# An antibody Fv against a Labrenzia DUF4783 protein

The binder covers a mixed surface: one face of a helix, a short strand and the neighbouring loops, with acidic and basic side chains close together. That surface belongs to a DUF4783 domain-containing protein from an unclassified Labrenzia, shown here as what may be a single domain.

Target sequence: MKKVLLLGFLICMTWSSPTLACTVNGKDWAGAVNGVLEAFKNGKYQDVKEIIKENIRVENGQEFQKLVSDLEEYEPDGFDKCRIFMREERPPIVEKLIFQFMGTDGNGIFVYLLVVDGGREFKSGIQILRVSTDIEDILKIWSNS

Starting heavy (HC) and light (LC) variable domains: VH: QVQLQESGAEVMKPGASVKISCKATGYTFTKHFMEWVKQRPGHGLEWIGEISPKLGETYYNEKFKGKATFTADTSSNTAYMQLSSLTSEDSAVYYCARRSKRDTYWGQGTTLTVSS VL: DIELTQSPATLSVTPGDSVSLSCRASQSIFKSLHWYQQKSHESPRLLIKYATESMSGIPSRFSGSGSGTDFTLSINSVETEDFGMYFCQQTHSDEHTFGGGTKLEIK

Structure prediction before any mutation:
């Protein structure tokens, strides 16, 4: 099965912006997203729980703790580099982001965030958080979101 | 014991190039970035950039793009920084440093003097 | 690019004084801020990582605080061995910028 991986791969591999901080700006949900990214960079995986707890509509605690345990085994010190792999704004209220992280040992992950902008009436927040070493797992979730 | 041993002091003429080495012992060389830092007398520390020895990937402070070039030799556990087109502004002490989330270890520094 | 502004540039103090050194980031760096000490003719030494986490073997008179854009290194009862330069560094972005430094010197 060769989904849109080649096309998505070409789009993301041609990312032309200078690699500065792995951050997003200009949205009221940006603080939560940037906090999650910082936690992955620093190996502070439990901090993600507090961030998504304020915005939770999705994950149970047992599944999150398994993710933390897996990440601590995989990259206990966190990931040193991060870039935006894919980003799609679906106005007026949805944004999809895939971040790619890499540790000093070459271990990598993809992090999918689906974000809802609540506007003036509702709280903005992260609705989906998914992590995989395999981009095809993430693209499947991306397509079904 | 983590140790970073840098090459000795260098005196160079303007327009030349120099290659500073940093030999690492006491840890797995390919598991950590090696950073490079510049310090001129009376000035603070300037981050030059870093290299992943395993992947060969390099990251540079924009100020030093075109000035500094990093390489690493995993067979000798040695990182290198080449500085090109030297000017008096390049006269400084240059440190290598091993970065990790738990600690940072520094070389002893390499003094570079560029004079005509 | 993320700029770190350290102040004051110089602190002249007598041993036993307590001091605070400031580091301000041009944008939020969360807690990805680290403090180094550099004594004359020595390599820098990491004192505090991630704004508040003291390194092993660092005297308890050193402490760090802050998050976001404003960070402080505090030294309770300065000792003669503490004189030297102090630098902050951020690792939030891929360019790991240093502040300009604060010189702690004897009055």

Numbering runs sequentially along each chain, not by an antibody scheme. All structures and binding changes here are computed, and none is confirmed by measurement. Each candidate is compared with the parent sequence, the best design up to that point.

## The first CDR loops

The HC Lys31 to Leu change is predicted to hurt binding. This CDR-H1 lysine hydrogen-bonds to target Thr104 through its backbone, and the leucine candidate has no reliable pose. Leucine could offer the same backbone, so the loss may instead reflect removing a positive charge near target Asp105.

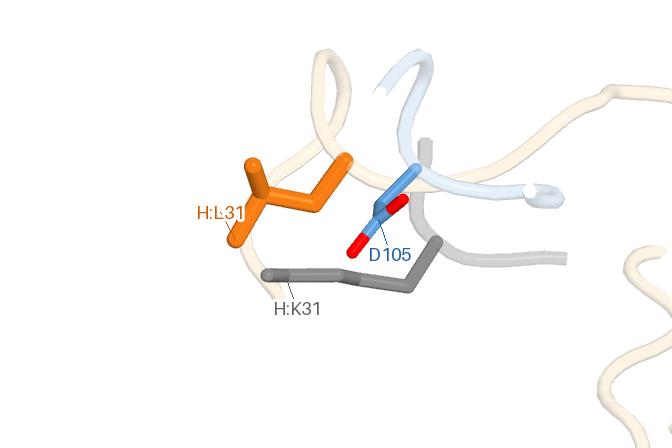
HC Lys31 to Leu near target Asp105, with the old side chain gray, the new one orange and target residues blue. These views use one predicted model apiece and draw its polar contacts as dashes; a bond that most other predictions lack is treated as absent in the text.

With LC Phe30 changed to Val, the binder is expected to hold the target more loosely. The CDR-L1 ring lies against target Asn34, Gly35 and Glu38, whereas the valine candidate cannot be placed with confidence. Glycine leaves a flat patch on a helix, which valine is probably too short to cover.

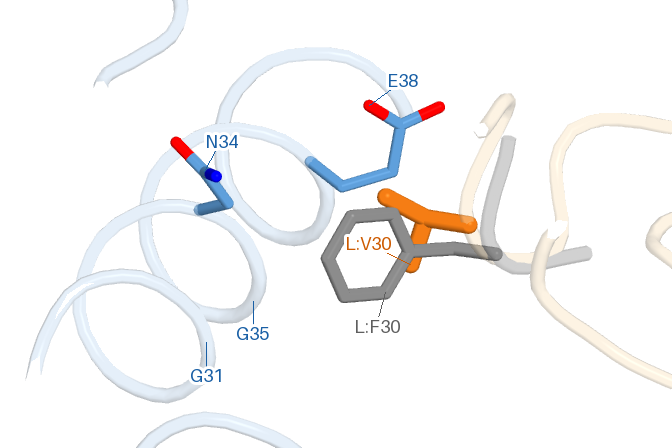
LC Phe30 to Val, with target Gly31, Asn34, Gly35 and Glu38.

## Around the target strand and its loops

Engineered into the parent sequence, LC His96 to Gln is predicted to preserve binding. Neither side chain makes a lasting target contact from this CDR-L3 position, and the parent stays.

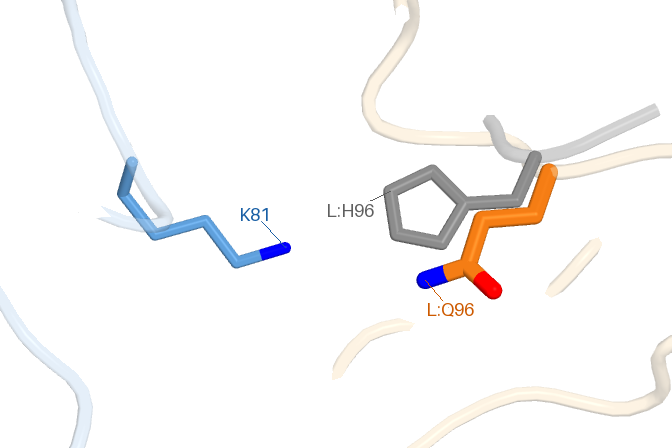
LC His96 to Gln, with target Lys81.

If HC Tyr59 becomes Leu, the complex is expected to form less readily. The CDR-H2 tyrosine packs against target Lys81, which leucine only grazes. A new hydrogen bond from HC Ser52 to the backbone of target Thr104 apparently does not compensate.

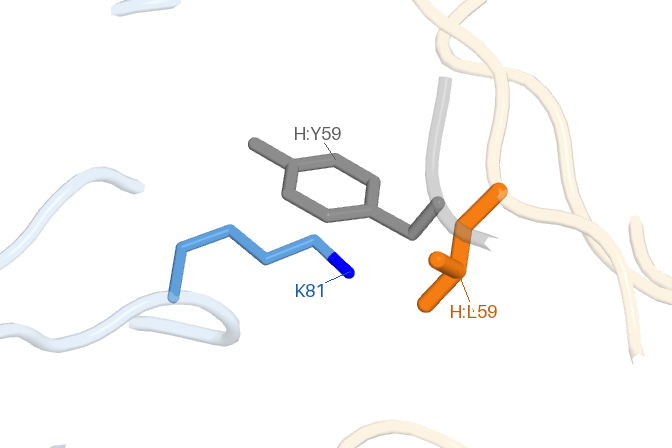
HC Tyr59 to Leu, with target Lys81.

The HC Arg102 to Trp substitution hurts predicted binding. Arginine in CDR-H3 forms a salt bridge with target Asp77, and tryptophan yields no dependable pose. This candidate alone cannot separate the loss of charge from the addition of a bulky ring.

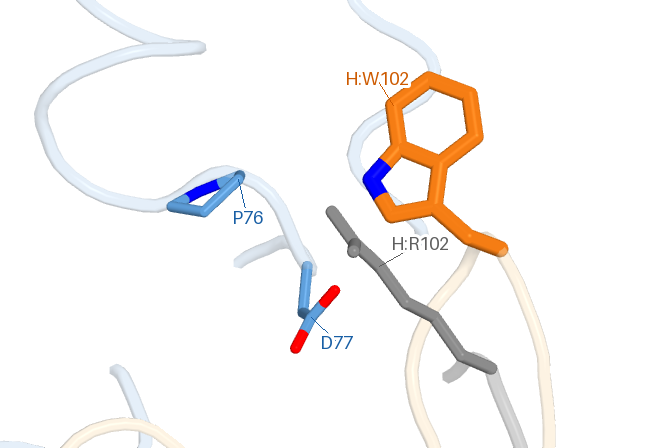
HC Arg102 to Trp, with target Pro76 and Asp77.

As for LC Asp94 to Ile, the binder is modelled to bind far more loosely. The CDR-L3 aspartate rests against target Thr19 and pairs with target Lys81; with isoleucine, the pose becomes uncertain. A hydrocarbon side chain probably leaves that lysine short of a charge partner.

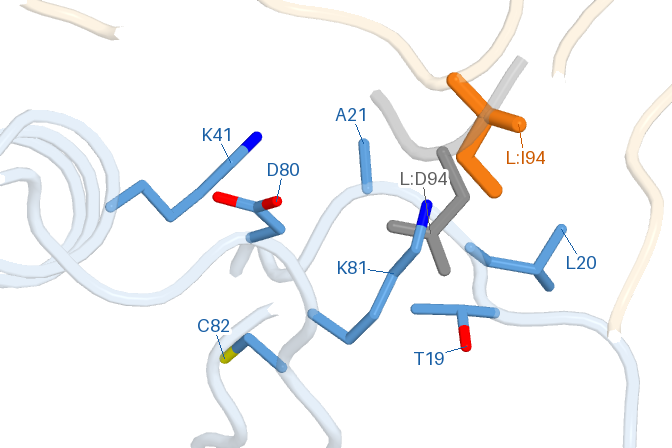
LC Asp94 to Ile, with target Thr19, Leu20, Ala21, Lys41, Asp80, Lys81 and Cys82.

Introduced into the parent sequence, HC Tyr59 to Trp tightens predicted binding. The larger ring keeps target Lys81 and also reaches target Trp15 and Met102, plausibly burying more nonpolar surface. LC Asp94 gains a backbone hydrogen bond to target Lys81, and HC Lys31 replaces HC Lys54 against target Asp105, although HC Glu50 now sits near the like-charged target Asp80. This candidate becomes the parent.

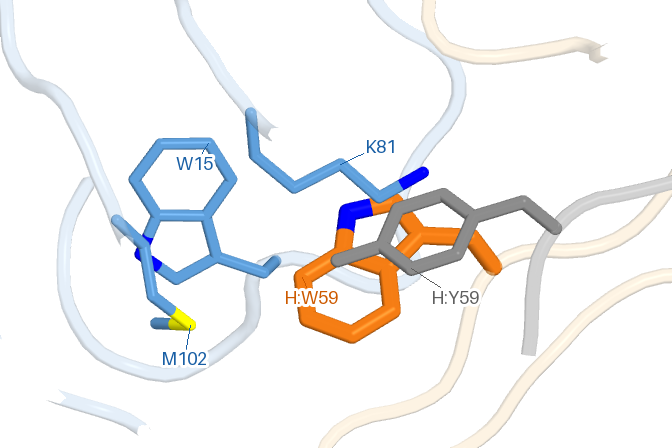
HC Tyr59 to Trp, with target Trp15, Lys81 and Met102.

If the binder takes HC Arg102 to Pro together with LC Ser93 to Ile, the complex is expected to form about as readily. Proline gives up the salt bridge and merely brushes target Asp77, while LC position 93 stays marginal to target Lys41. Elsewhere, HC Glu57 gains a hydrogen bond to the backbone of target Ser16, and HC Leu55 leaves target Gly106. The salt bridge seems dispensable, so bulk may have been tryptophan's problem at HC position 102. Neither substitution is kept.

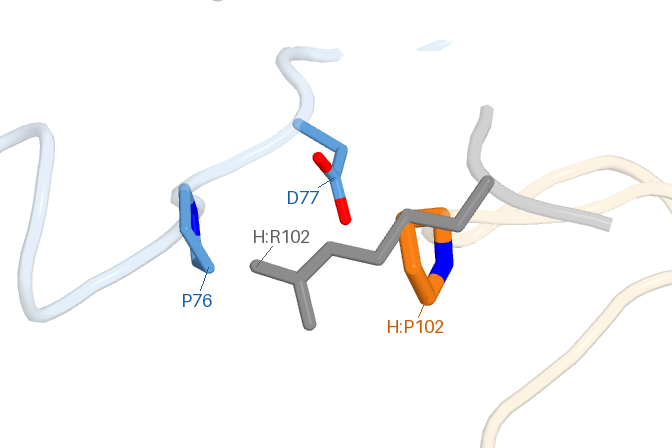
HC Arg102 to Pro, with target Pro76 and Asp77.

The LC His96 to Arg change is predicted to be neutral for binding. Histidine only skims target Asp80 and Lys81 in this parent; arginine forms a salt bridge with the aspartate and hydrogen-bonds to its backbone. However, it also approaches the positive lysine, and LC Asp94 loses its backbone bond there. These effects may cancel, and histidine stays.

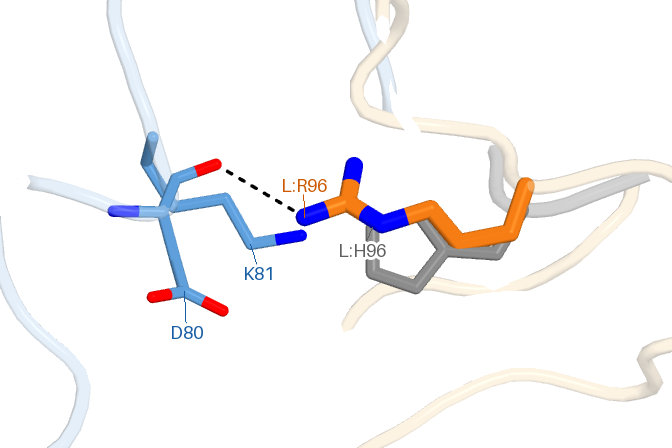
LC His96 to Arg, with target Asp80 and Lys81.

With HC Trp59 changed to Met, the binder is expected to hold the target far more loosely. Methionine leaves target Trp15, Lys81 and Met102 for target Pro18, and LC Asp94 loses its packing and backbone bond with target Lys81. A new salt bridge between HC Lys31 and target Asp105 does not rescue it. Taken with leucine, this suggests that the site needs a broad aromatic face.

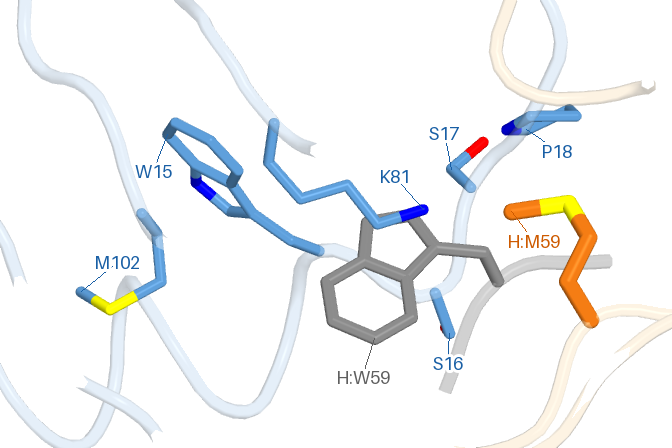
HC Trp59 to Met, with target Trp15, Ser16, Ser17, Pro18, Lys81 and Met102.

## The third CDR loops and their neighbours

Built into the parent sequence together, HC Arg102 to Pro and LC Glu95 to Leu are predicted to tighten binding. Proline lets go of target Asp77, while leucine packs against target Thr19, where glutamate had no stable contact. HC Lys101 gains packing against target Asp80 and a hydrogen bond to the backbone of target Phe79. Proline's earlier neutral pairing hints at a role for leucine, but neither is tested alone. Both are carried forward.

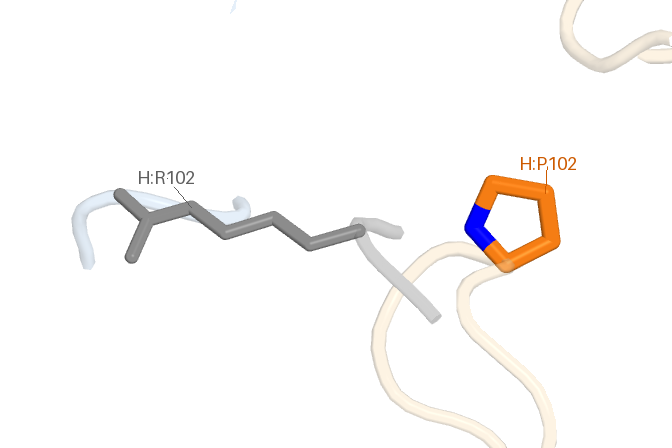
HC Arg102 to Pro, with the old binder laid onto the new pose and no target residue close enough to draw.

If HC Phe33 becomes Asp and LC Ser93 becomes Thr, the complex is expected to form far less readily. The CDR-H1 phenylalanine packs against target Asp80, Lys81, Met102 and Thr104, whereas the serine hardly reaches target Lys41. No convincing pose emerges for the pair. Replacing the ring with a negative charge beside target Asp80 is the likelier cause, though it is not isolated.

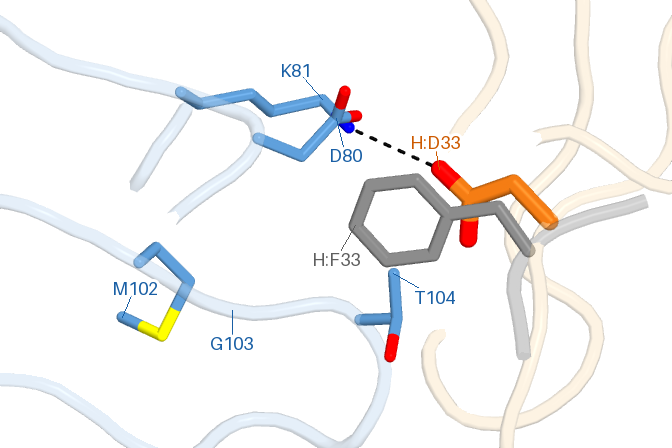
HC Phe33 to Asp, with target Asp80, Lys81, Met102, Gly103 and Thr104.

The HC Arg99 to Ile change is predicted to help binding. It removes a CDR-H3 salt bridge with target Asp80, and isoleucine makes no persistent target contact. HC Lys101 gains a hydrogen bond to the backbone of target Asp77, and LC Tyr50 packs against target Lys44. The loop may settle better without arginine, but the contacts do not fully explain the gain. This becomes the parent.

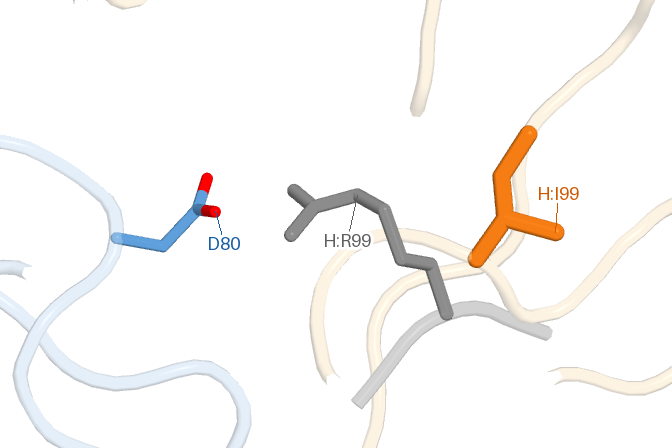
HC Arg99 to Ile, with target Asp80.

## The light chain beside the helix

With LC Ile29 changed to Val, the binder is modelled to bind much like the parent sequence. Both CDR-L1 side chains only graze target Glu38. LC His92 loses packing against target Glu38, LC Ser93 leaves target Ala21, and LC Asp94 loses a salt bridge with target Lys41, all without apparent cost. Isoleucine stays.

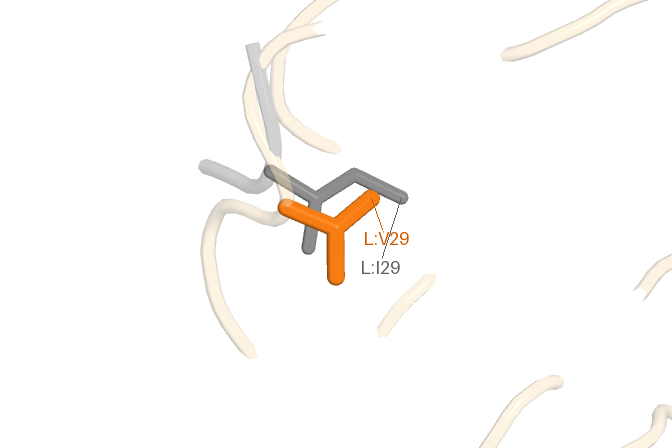
LC Ile29 to Val, with no target residue close enough to draw.

Engineered into the parent sequence, LC Ile29 to Val with LC Thr52 to Ser preserves predicted binding. Position 29 remains marginal, and position 52 in CDR-L2 engages the target with neither residue. LC Phe30 picks up target Thr23, while LC Tyr50, His92 and Ser93 shed some packing. These conservative substitutions appear too peripheral to matter, and neither is kept.

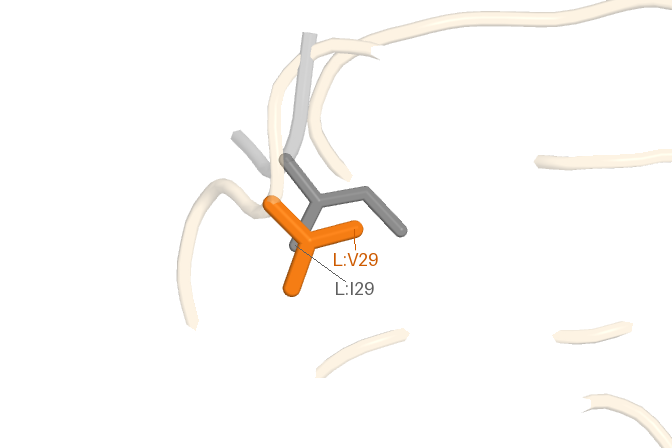
LC Ile29 to Val in the paired candidate, with no target residue near enough to show.

## What this surface wants

The best design carries HC Tyr59 to Trp, HC Arg99 to Ile, HC Arg102 to Pro and LC Glu95 to Leu. It has a confidently modelled interface and is predicted to bind far better than the starting Fv.

Final sequence: VH: QVQLQESGAEVMKPGASVKISCKATGYTFTKHFMEWVKQRPGHGLEWIGEISPKLGETWYNEKFKGKATFTADTSSNTAYMQLSSLTSEDSAVYYCARISKPDTYWGQGTTLTVSS VL: DIELTQSPATLSVTPGDSVSLSCRASQSIFKSLHWYQQKSHESPRLLIKYATESMSGIPSRFSGSGSGTDFTLSINSVETEDFGMYFCQQTHSDLHTFGGGTKLEIK

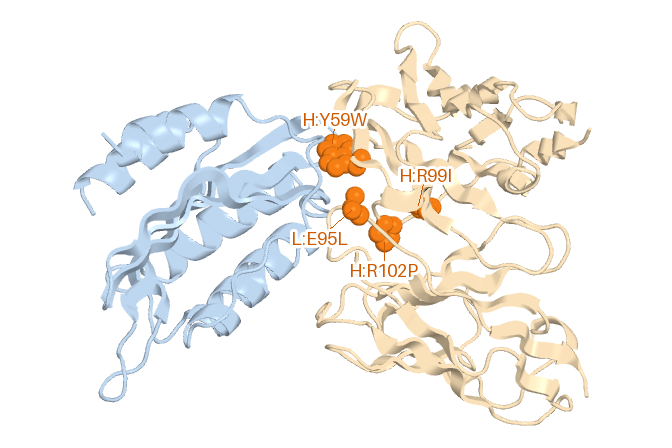
The final complex, with the target pale blue, the binder pale orange and side chains that differ from the start as orange spheres.

The predictions favor aromatic rings on the target's packing surfaces: HC Trp59 against target Trp15, Lys81 and Met102, LC Phe30 on the helix, and probably HC Phe33 over the strand. They also favor an acidic LC Asp94 between target Lys41 and Lys81, and HC Lys31 beside target Asp105.

Several unvaried residues complete the modelled interface. HC Glu50 pairs with target Lys81, and LC Glu53 with target Lys44. LC Ser32 and His92 hydrogen-bond to target Glu38, and HC Lys101 to the backbone of target Lys41, Asp77 and Phe79.

Not every target charge needs a partner. The predictions prefer isoleucine to arginine at HC 99, and accept proline at HC 102, with a gain when it accompanies LC Leu95. They argue against tryptophan at HC 102, aliphatic replacements at HC 31, HC 59, LC 30 and LC 94, and probably an acid at HC 33.